# Fitting a nanobody to a greasy helix with charged edges

A hydrophobic surface bordered by charges poses a double problem. A binder must shield the nonpolar side chains from water while leaving each nearby charge either solvated or paired with a suitable partner. The site on this target, a bacterial HTH arsR-type domain-containing protein, was of that kind. One helix offered leucines beside a glutamate and an aspartate, then ran into a hydrophobic loop, while another offered a leucine among arginines and a glutamate.

Target sequence: MNSIFKALADPTRRKVLELLRERPMTAGELADRFPVSRPTMSAHFAVLKEADLIDSLKIGTTITYQLKLTVLEDALLGFARLFSPTAEEPATPRTDPTPPQEGTTK

Starting nanobody: QVQLVESGGGLVQPGGSLRLSCVASGFDDEGVFLDAMGWFRQAPGKEREGLSRIPLFSDGYTSYSDSVKGRFTISRDNAKNTVYLQMNSLKPEDTAVYYCARLTFILSSLEFSYYWGQGTQVTVSS

Structure prediction before any mutation:
Amino acid sequence: MNSIFKALADPTRRKVLELLRERPMTAGELADRFPVSRPTMSAHFAVLKEADLIDSLKIGTTITYQLKLTVLEDALLGFARLFSPTAEEPATPRTDPTPPQEGTTK
Amino acid sequence: QVQLVESGGGLVQPGGSLRLSCVASGFDDEGVFLDAMGWFRQAPGKEREGLSRIPLFSDGYTSYSDSVKGRFTISRDNAKNTVYLQMNSLKPEDTAVYYCARLTFILSSLEFSYYWGQGTQVTVSS
């Protein structure tokens, strides 16, 4: 499963990315913007970090997150036509997540 | 309305250079999370090929296809809403219609929008 698709499926995580588009923010600053528990927010940050969409810097006990905008751009443009086969397939969207199933050897 | 207009195509001898321009107009950036432009080409009888891309309002990096890396350079001038493709060391196989494209993405709704120019002909021939 492409972890970027998992990361973008949740509206809370999308809002976190929008906030980080404006500037880097601490874990506390981000968590204070949402009416959810701190463990829930930590789980969201972990999903975003695993998808390589955010980077963290720890100074003492404070964690500051930053959006990795180039990673998100590359994934979206790679999903789009710049990295896709042209003309060979119809314009209909595929149903699979990013990497297709390995169907050639199975 | 929304427009992408390419210019700068023409006839050039092998080894020559051309600079393409793409002027964007009518675009609304409200709610846009990601905004990028790129260049594509299509030679007669061939599939459309992506050549290069550049993010418009970020610190992101440019990228190039292997077929043009080292010879072509993408750049932008945000004050003029223009993206350029500098094409050096042109070869007959670079002959194609060159298209400018723009991708906008609204993260809150997961919406992509893709826009194309009408294309400009580049012919490399002696």

Residues are numbered sequentially along each chain, not by an antibody scheme. All structures and outcomes here are computational predictions, and none comes from an assay.

At the start, the nanobody's first and third binding loops, CDR1 and CDR3, covered target leucines, while CDR2 met the target's Glu73 and Asp74. Each mutant was compared with the parent sequence, meaning the best design up to that point, and replaced it only by ranking higher.

## 1. Aspartate 59 to serine

Changing aspartate 59 to serine in CDR2 was predicted to be harmless. Neither residue made steady contact with the target. The pose shifted, costing binder Arg53 its salt bridge to target Asp74 and binder Leu103 its contact with target Leu77, which suggested that neither interaction was indispensable.

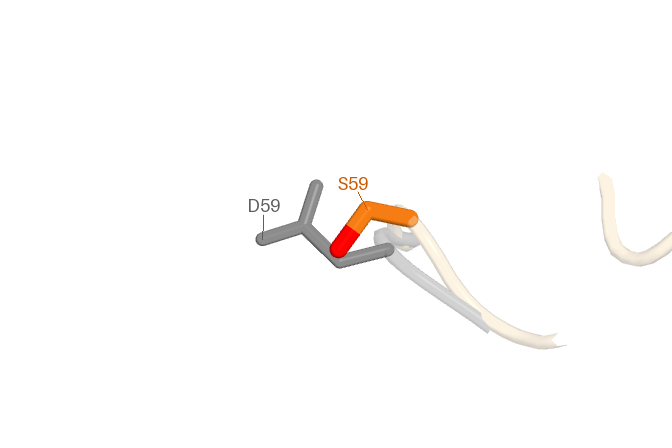
Aspartate 59 to serine, with the old binder overlaid on the new pose, the old side chain gray and the new orange; target residues, otherwise blue, are too distant to appear. Each close-up shows one of several predicted models, with close polar atoms joined by dashes; a bond that most other predictions lack is treated as absent in the text.

## 2. Glycine 60 to aspartate

The edit of glycine 60 to aspartate left the ranking about level. The glycine had grazed target Thr70 and Glu73, whereas the aspartate found no lasting partner. In the adjusted pose, binder Phe57 settled against target Arg21 and binder Leu103 against target Phe83, without net benefit.

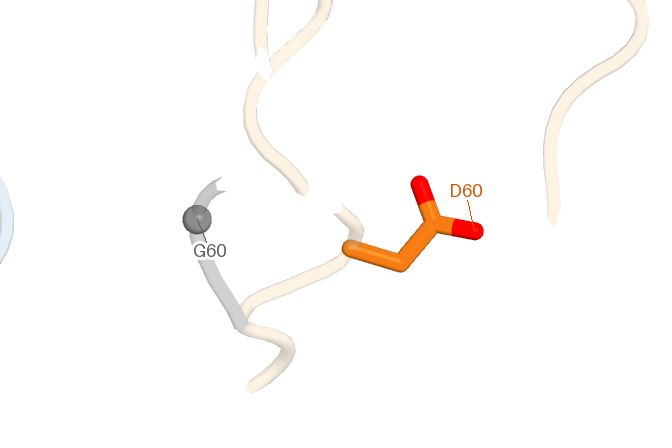
Glycine 60 to aspartate, with the old binder overlaid on the new pose and no target residue near enough to draw.

## 3. Serine 58 to tryptophan

With serine 58 changed to tryptophan, the mutant ranked alongside the parent sequence. Serine had touched target Leu69 and hydrogen-bonded to Glu73; the much larger indole held no steady contact. Binder Phe57 again moved against target Arg21, possibly offsetting the loss.

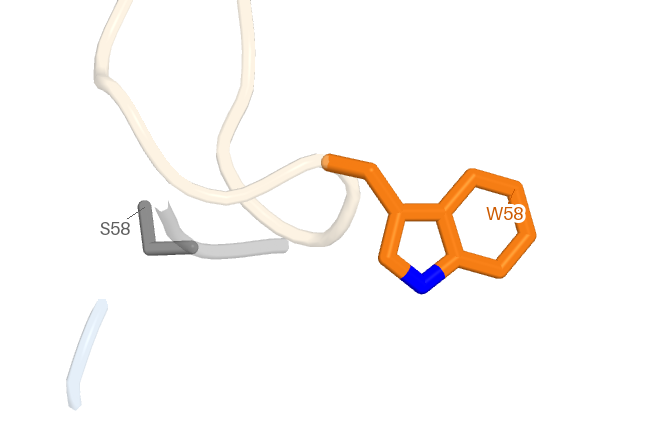
Serine 58 to tryptophan, with the old binder overlaid on the new pose and no target residue within drawing range.

## 4. Leucine 34 to threonine

Changing leucine 34 to threonine in CDR1 made little predicted difference. Leucine had rested against target Glu73 and Leu76. The shorter threonine gave up Leu76 but stayed against Glu73 and hydrogen-bonded to it, apparently an even trade of nonpolar contact for polar.

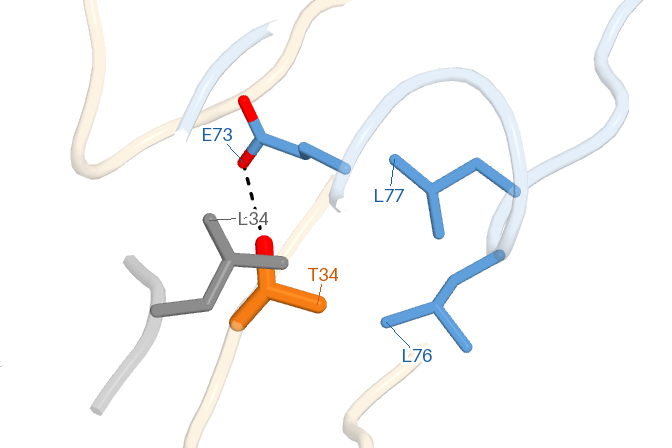
Leucine 34 to threonine, beside target Glu73, Leu76 and Leu77.

## 5. Leucine 107 to lysine

The edit of leucine 107 to lysine in CDR3 was predicted to be harmful. Leucine had nestled among target Arg14, Leu17 and Glu18, with a backbone hydrogen bond to Arg14. The mutant could not be placed reliably, so its contacts were unknown. Plausibly, a positive charge was unwelcome beside Leu17 and Arg14, even with Glu18 nearby.

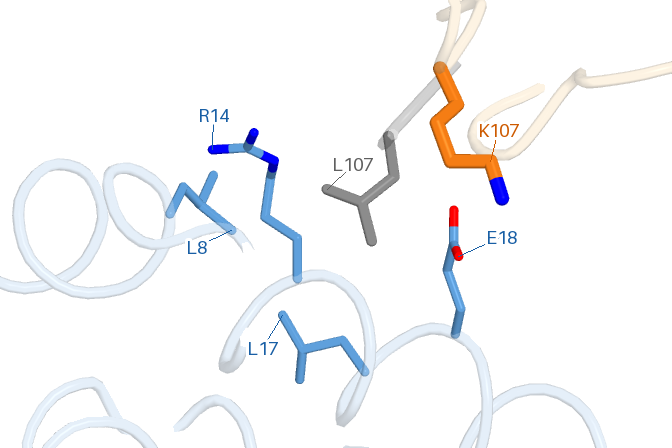
Leucine 107 to lysine, with the mutant overlaid on the earlier pose beside target Leu8, Arg14, Leu17 and Glu18.

## 6. Tyrosine 114 to phenylalanine

Converting tyrosine 114 to phenylalanine was predicted to be harmless. Without its hydroxyl, this CDR3 ring lay against target Phe83 instead of Ala80. Both partners were nonpolar, which may explain why either ring served.

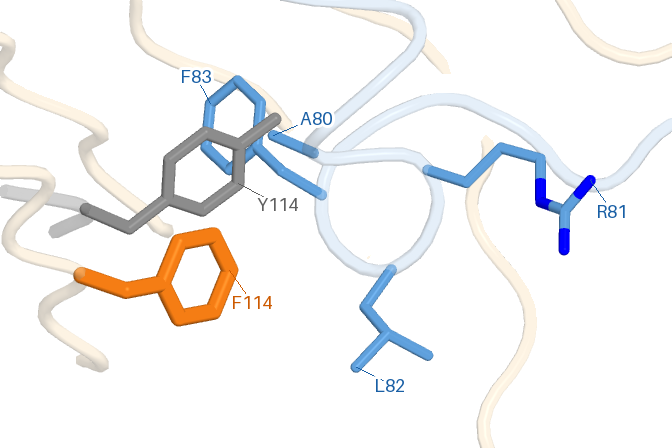
Tyrosine 114 to phenylalanine, with target Ala80, Arg81, Leu82 and Phe83.

## 7. Phenylalanine 33 to leucine and phenylalanine 112 to methionine

Together, phenylalanine 33 to leucine and phenylalanine 112 to methionine ranked lower than the parent sequence. Binder Phe33 had spanned both helices, touching target Leu17, Glu18, Arg21 and Leu72, with a backbone hydrogen bond to Arg21. Binder Phe112 had covered target Leu76.

No dependable pose emerged for the mutant. Both replacements were still hydrophobic, so the size or flat shape of a ring probably mattered, but the loss could not be assigned to either position.

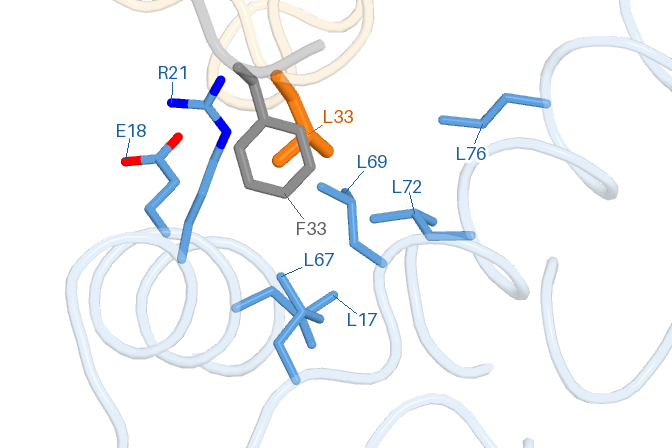
Phenylalanine 33 to leucine, among target Leu17, Glu18, Arg21, Leu69, Leu72 and Leu76.

## 8. Arginine 53 to tyrosine

The ranking held about steady when arginine 53 was changed to tyrosine. This CDR2 arginine had formed a salt bridge with target Asp74 and lain against Leu77 and Phe83, while tyrosine only brushed Arg81. Binder Phe40 and Phe112 also parted from target Leu82 and Leu76, respectively. The contacts did not explain why these losses were tolerated. The starting nanobody remained the parent sequence.

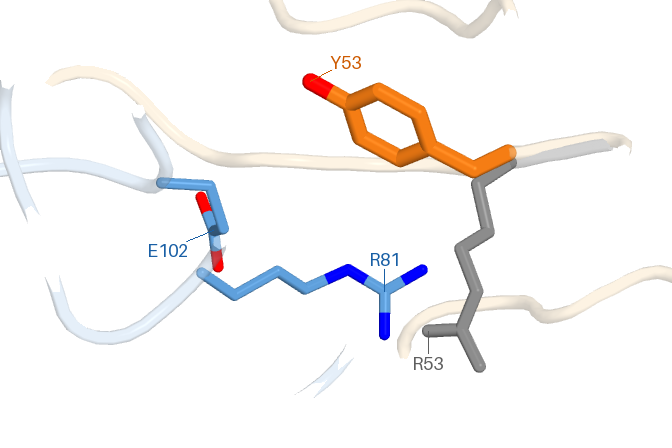
Arginine 53 to tyrosine, with the old binder overlaid on the new pose near target Arg81 and Glu102.

## 9. Phenylalanine 57 to asparagine

Changing phenylalanine 57 to asparagine was predicted to be helpful, and the mutant became the parent sequence. The ring had merely skimmed target Arg21, whereas asparagine hydrogen-bonded to it through both backbone and side chain. Carbonyl oxygens are natural acceptors for a guanidinium group, a likely reason for the gain. The pose also moved, carrying binder Leu103 from target Leu77 to Phe83.

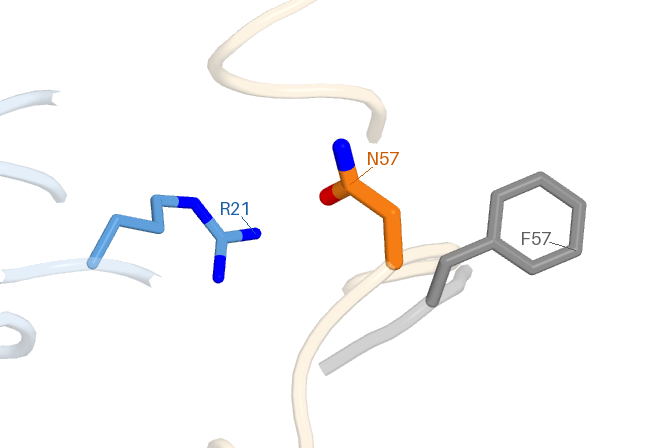
Phenylalanine 57 to asparagine, with the old binder overlaid on the new pose beside target Arg21.

## 10. Phenylalanine 112 to tryptophan

Enlarging phenylalanine 112 to tryptophan was predicted to be neutral, and the edit was not kept. In the parent sequence, the ring now touched target Leu76, Phe79 and Ala80. Tryptophan retained Leu76 and Ala80, so the position seemed to accept a larger aromatic group without rewarding it.

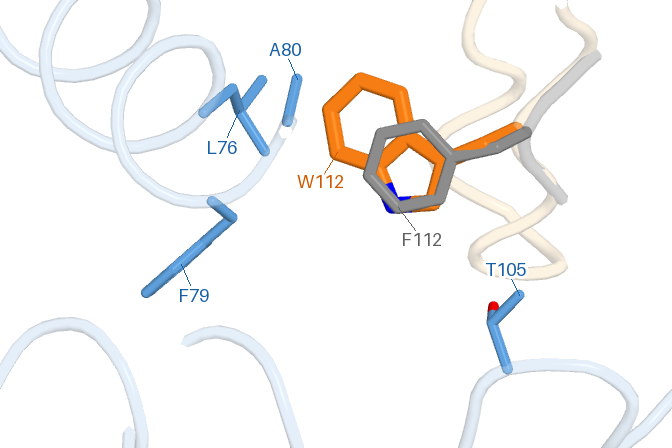
Phenylalanine 112 to tryptophan, with the old binder overlaid on the new pose near target Leu76, Phe79, Ala80 and Thr105.

## 11. Aspartate 59 to glutamate

Lengthening aspartate 59 to glutamate gave a mutant that ranked about level, so the parent sequence stood. Neither acid engaged the target steadily, although the nanobody adopted a different pose. As with serine earlier, this side chain appeared to contribute little directly.

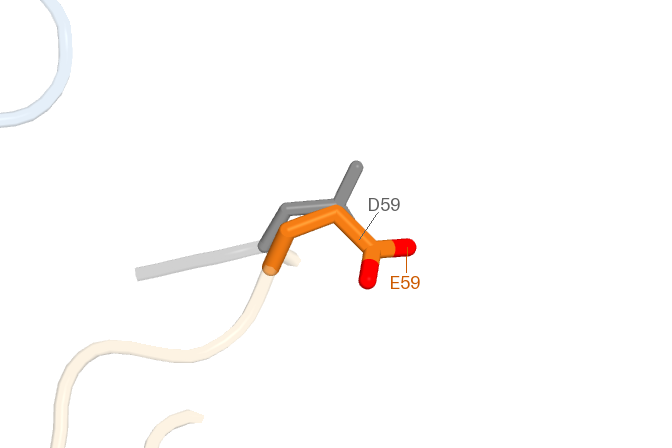
Aspartate 59 to glutamate, with the old binder overlaid on the new pose and no target residue close enough to show.

## 12. Proline 55 to leucine

With proline 55 changed to leucine, the mutant ranked far higher and became the parent sequence. Proline had scarcely reached target Glu73, but leucine lay against it. A glutamate's methylene groups offer nonpolar surface, and the longer side chain probably covered this edge of the hydrophobic patch better. Removing proline's backbone constraint may also have helped CDR2 settle. The gain came even though binder Asn57 lost its side-chain hydrogen bond to target Arg21.

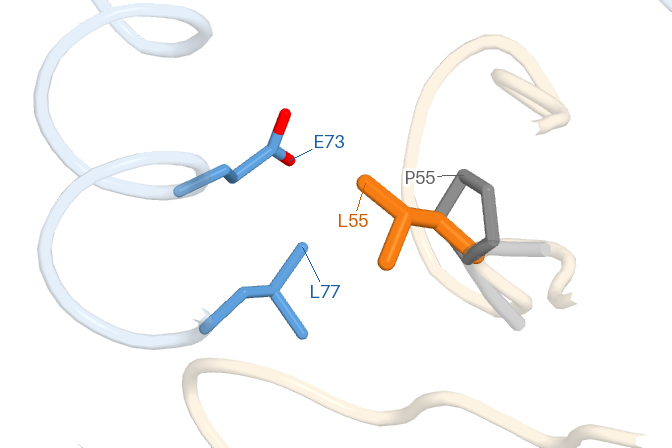
Proline 55 to leucine, beside target Glu73 and Leu77.

## 13. Aspartate 59 to glycine and tyrosine 61 to arginine

The pairing of aspartate 59 to glycine with tyrosine 61 to arginine was predicted to be helpful, and both edits were carried forward. Tyrosine had by now only a glancing contact with target Asp74, whereas arginine formed salt bridges with Glu73 and Asp74. Position 59 still had no steady partner. Charge pairing was the likely explanation, although this mutant alone could not separate it from the removal of an acid or the flexibility of glycine.

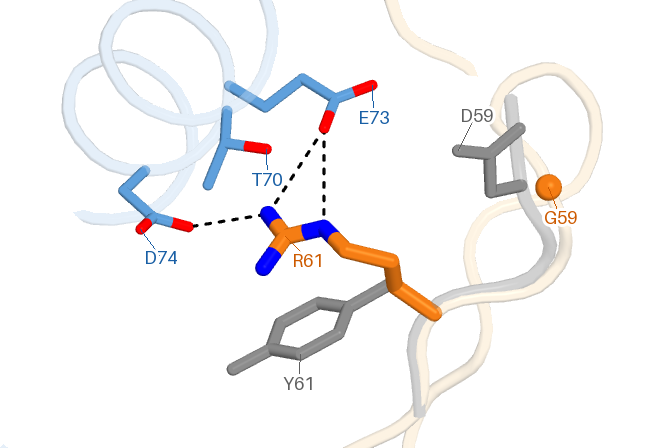
Tyrosine 61 to arginine and aspartate 59 to glycine, with the old binder overlaid on the new pose near target Thr70, Glu73 and Asp74.

## 14. Arginine 61 to tyrosine

Returning arginine 61 to tyrosine lowered the ranking, so arginine stayed. The salt bridges to target Glu73 and Asp74 disappeared, and tyrosine made no stable contact in their place. Because binder Gly59 was retained, this comparison isolated position 61 and supported the inference that a cation suited the acidic pair.

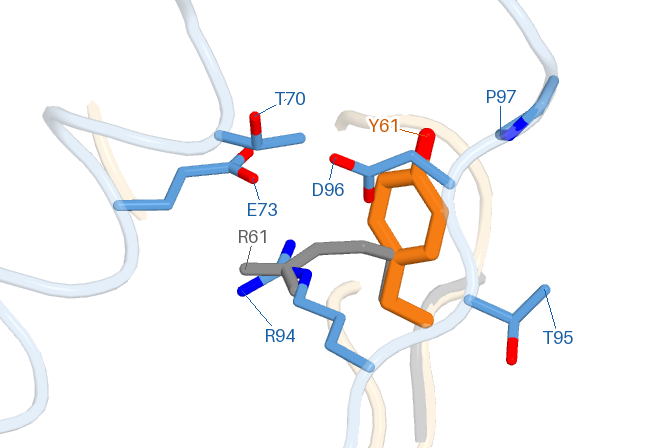
Arginine 61 to tyrosine, with the old binder overlaid on the new pose near target Thr70, Glu73 and Arg94 through Pro97.

## 15. Alanine 36 to valine and arginine 53 to serine

Combining alanine 36 to valine with arginine 53 to serine was predicted to be very harmful, and neither edit was kept. Both original residues had lain against target Phe83, with the arginine also covering Leu77. Valine instead met target Leu76 and Ala80, while serine hydrogen-bonded to the backbone of Leu77.

Elsewhere, binder Phe33, Leu34 and Phe40 lost target Leu76, Leu77 and Leu82, respectively, and new contacts with target Leu8, Leu72 and Phe79 evidently did not compensate. A disturbed fit around Phe83 was a plausible cause, but neither edit could be blamed alone, especially as tyrosine had earlier been tolerated at position 53.

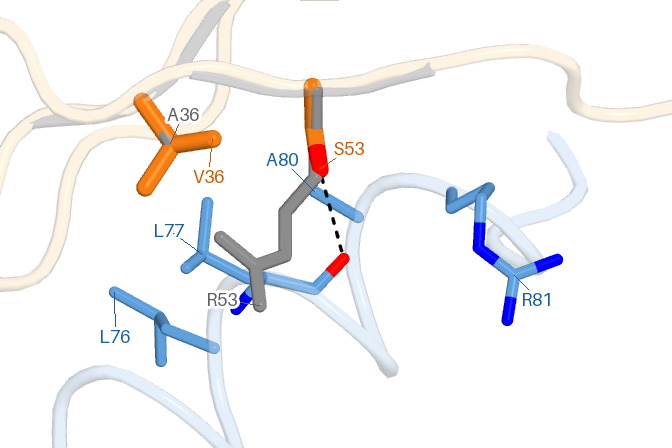
Arginine 53 to serine and alanine 36 to valine, with the old binder overlaid on the new pose near target Leu76, Leu77, Ala80 and Arg81.

## 16. Arginine 102 to glycine

The edit of arginine 102 to glycine ranked far lower and was discarded. Both residues only grazed target Phe83, so direct contact did not explain the drop. Glycine may have loosened CDR3, with effects across the interface. Binder Phe33 lost its packing against target Arg21 and Leu69 and its backbone hydrogen bond to Arg21, which paired with binder Asp35 instead. Binder Phe105 and Leu107 gained contacts with target leucines, to no avail.

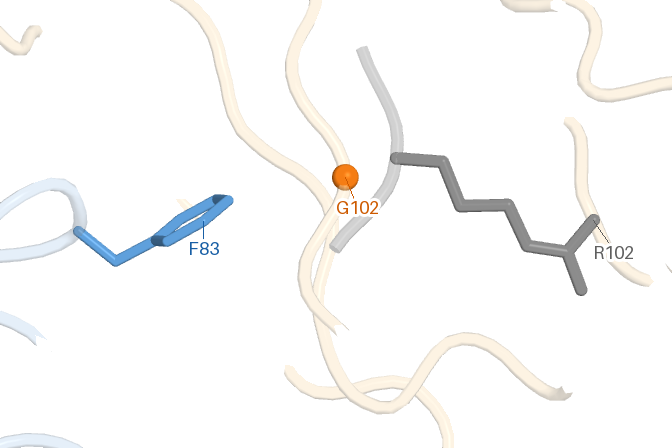
Arginine 102 to glycine, beside target Phe83.

## What the target asked of a binder

The best design was mutant 13, which ranked far higher than the start and had a confidently predicted interface. It carried proline 55 to leucine, phenylalanine 57 to asparagine, aspartate 59 to glycine and tyrosine 61 to arginine, all in CDR2.

Final nanobody: QVQLVESGGGLVQPGGSLRLSCVASGFDDEGVFLDAMGWFRQAPGKEREGLSRILLNSGGRTSYSDSVKGRFTISRDNAKNTVYLQMNSLKPEDTAVYYCARLTFILSSLEFSYYWGQGTQVTVSS

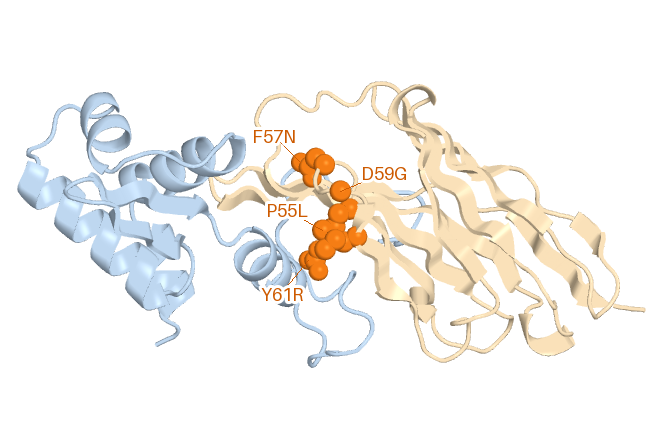
The whole final complex, with the target pale blue, the binder pale orange and side chains that differ from the start as orange spheres.

The predictions favored a broad nonpolar core. Binder Phe33 bridged the helices, Leu107 sat against target Leu17, and binder Leu34, Phe105 and Phe112 surrounded target Leu76. Binder Ala36, Arg53, Leu103 and Tyr114, with framework Phe40 and Trp116, covered the target's loop from Ala80 to Phe83.

At the charged edges, they favored leucine at binder position 55 against target Glu73 and Leu77, asparagine at 57 beside target Arg21, and arginine at 61 across target Glu73 and Asp74. Positions 58 to 60 were permissive for the edits tried, position 34 accepted threonine, and positions 112 and 114 accepted another aromatic ring.

They disfavored lysine at 107, the joint loss of the rings at 33 and 112, valine at 36 combined with serine at 53, and glycine at 102, despite that position's slight contact. The preferred binder kept its hydrophobic core and the residues that appeared to support it, and met the surrounding charges with complementary partners.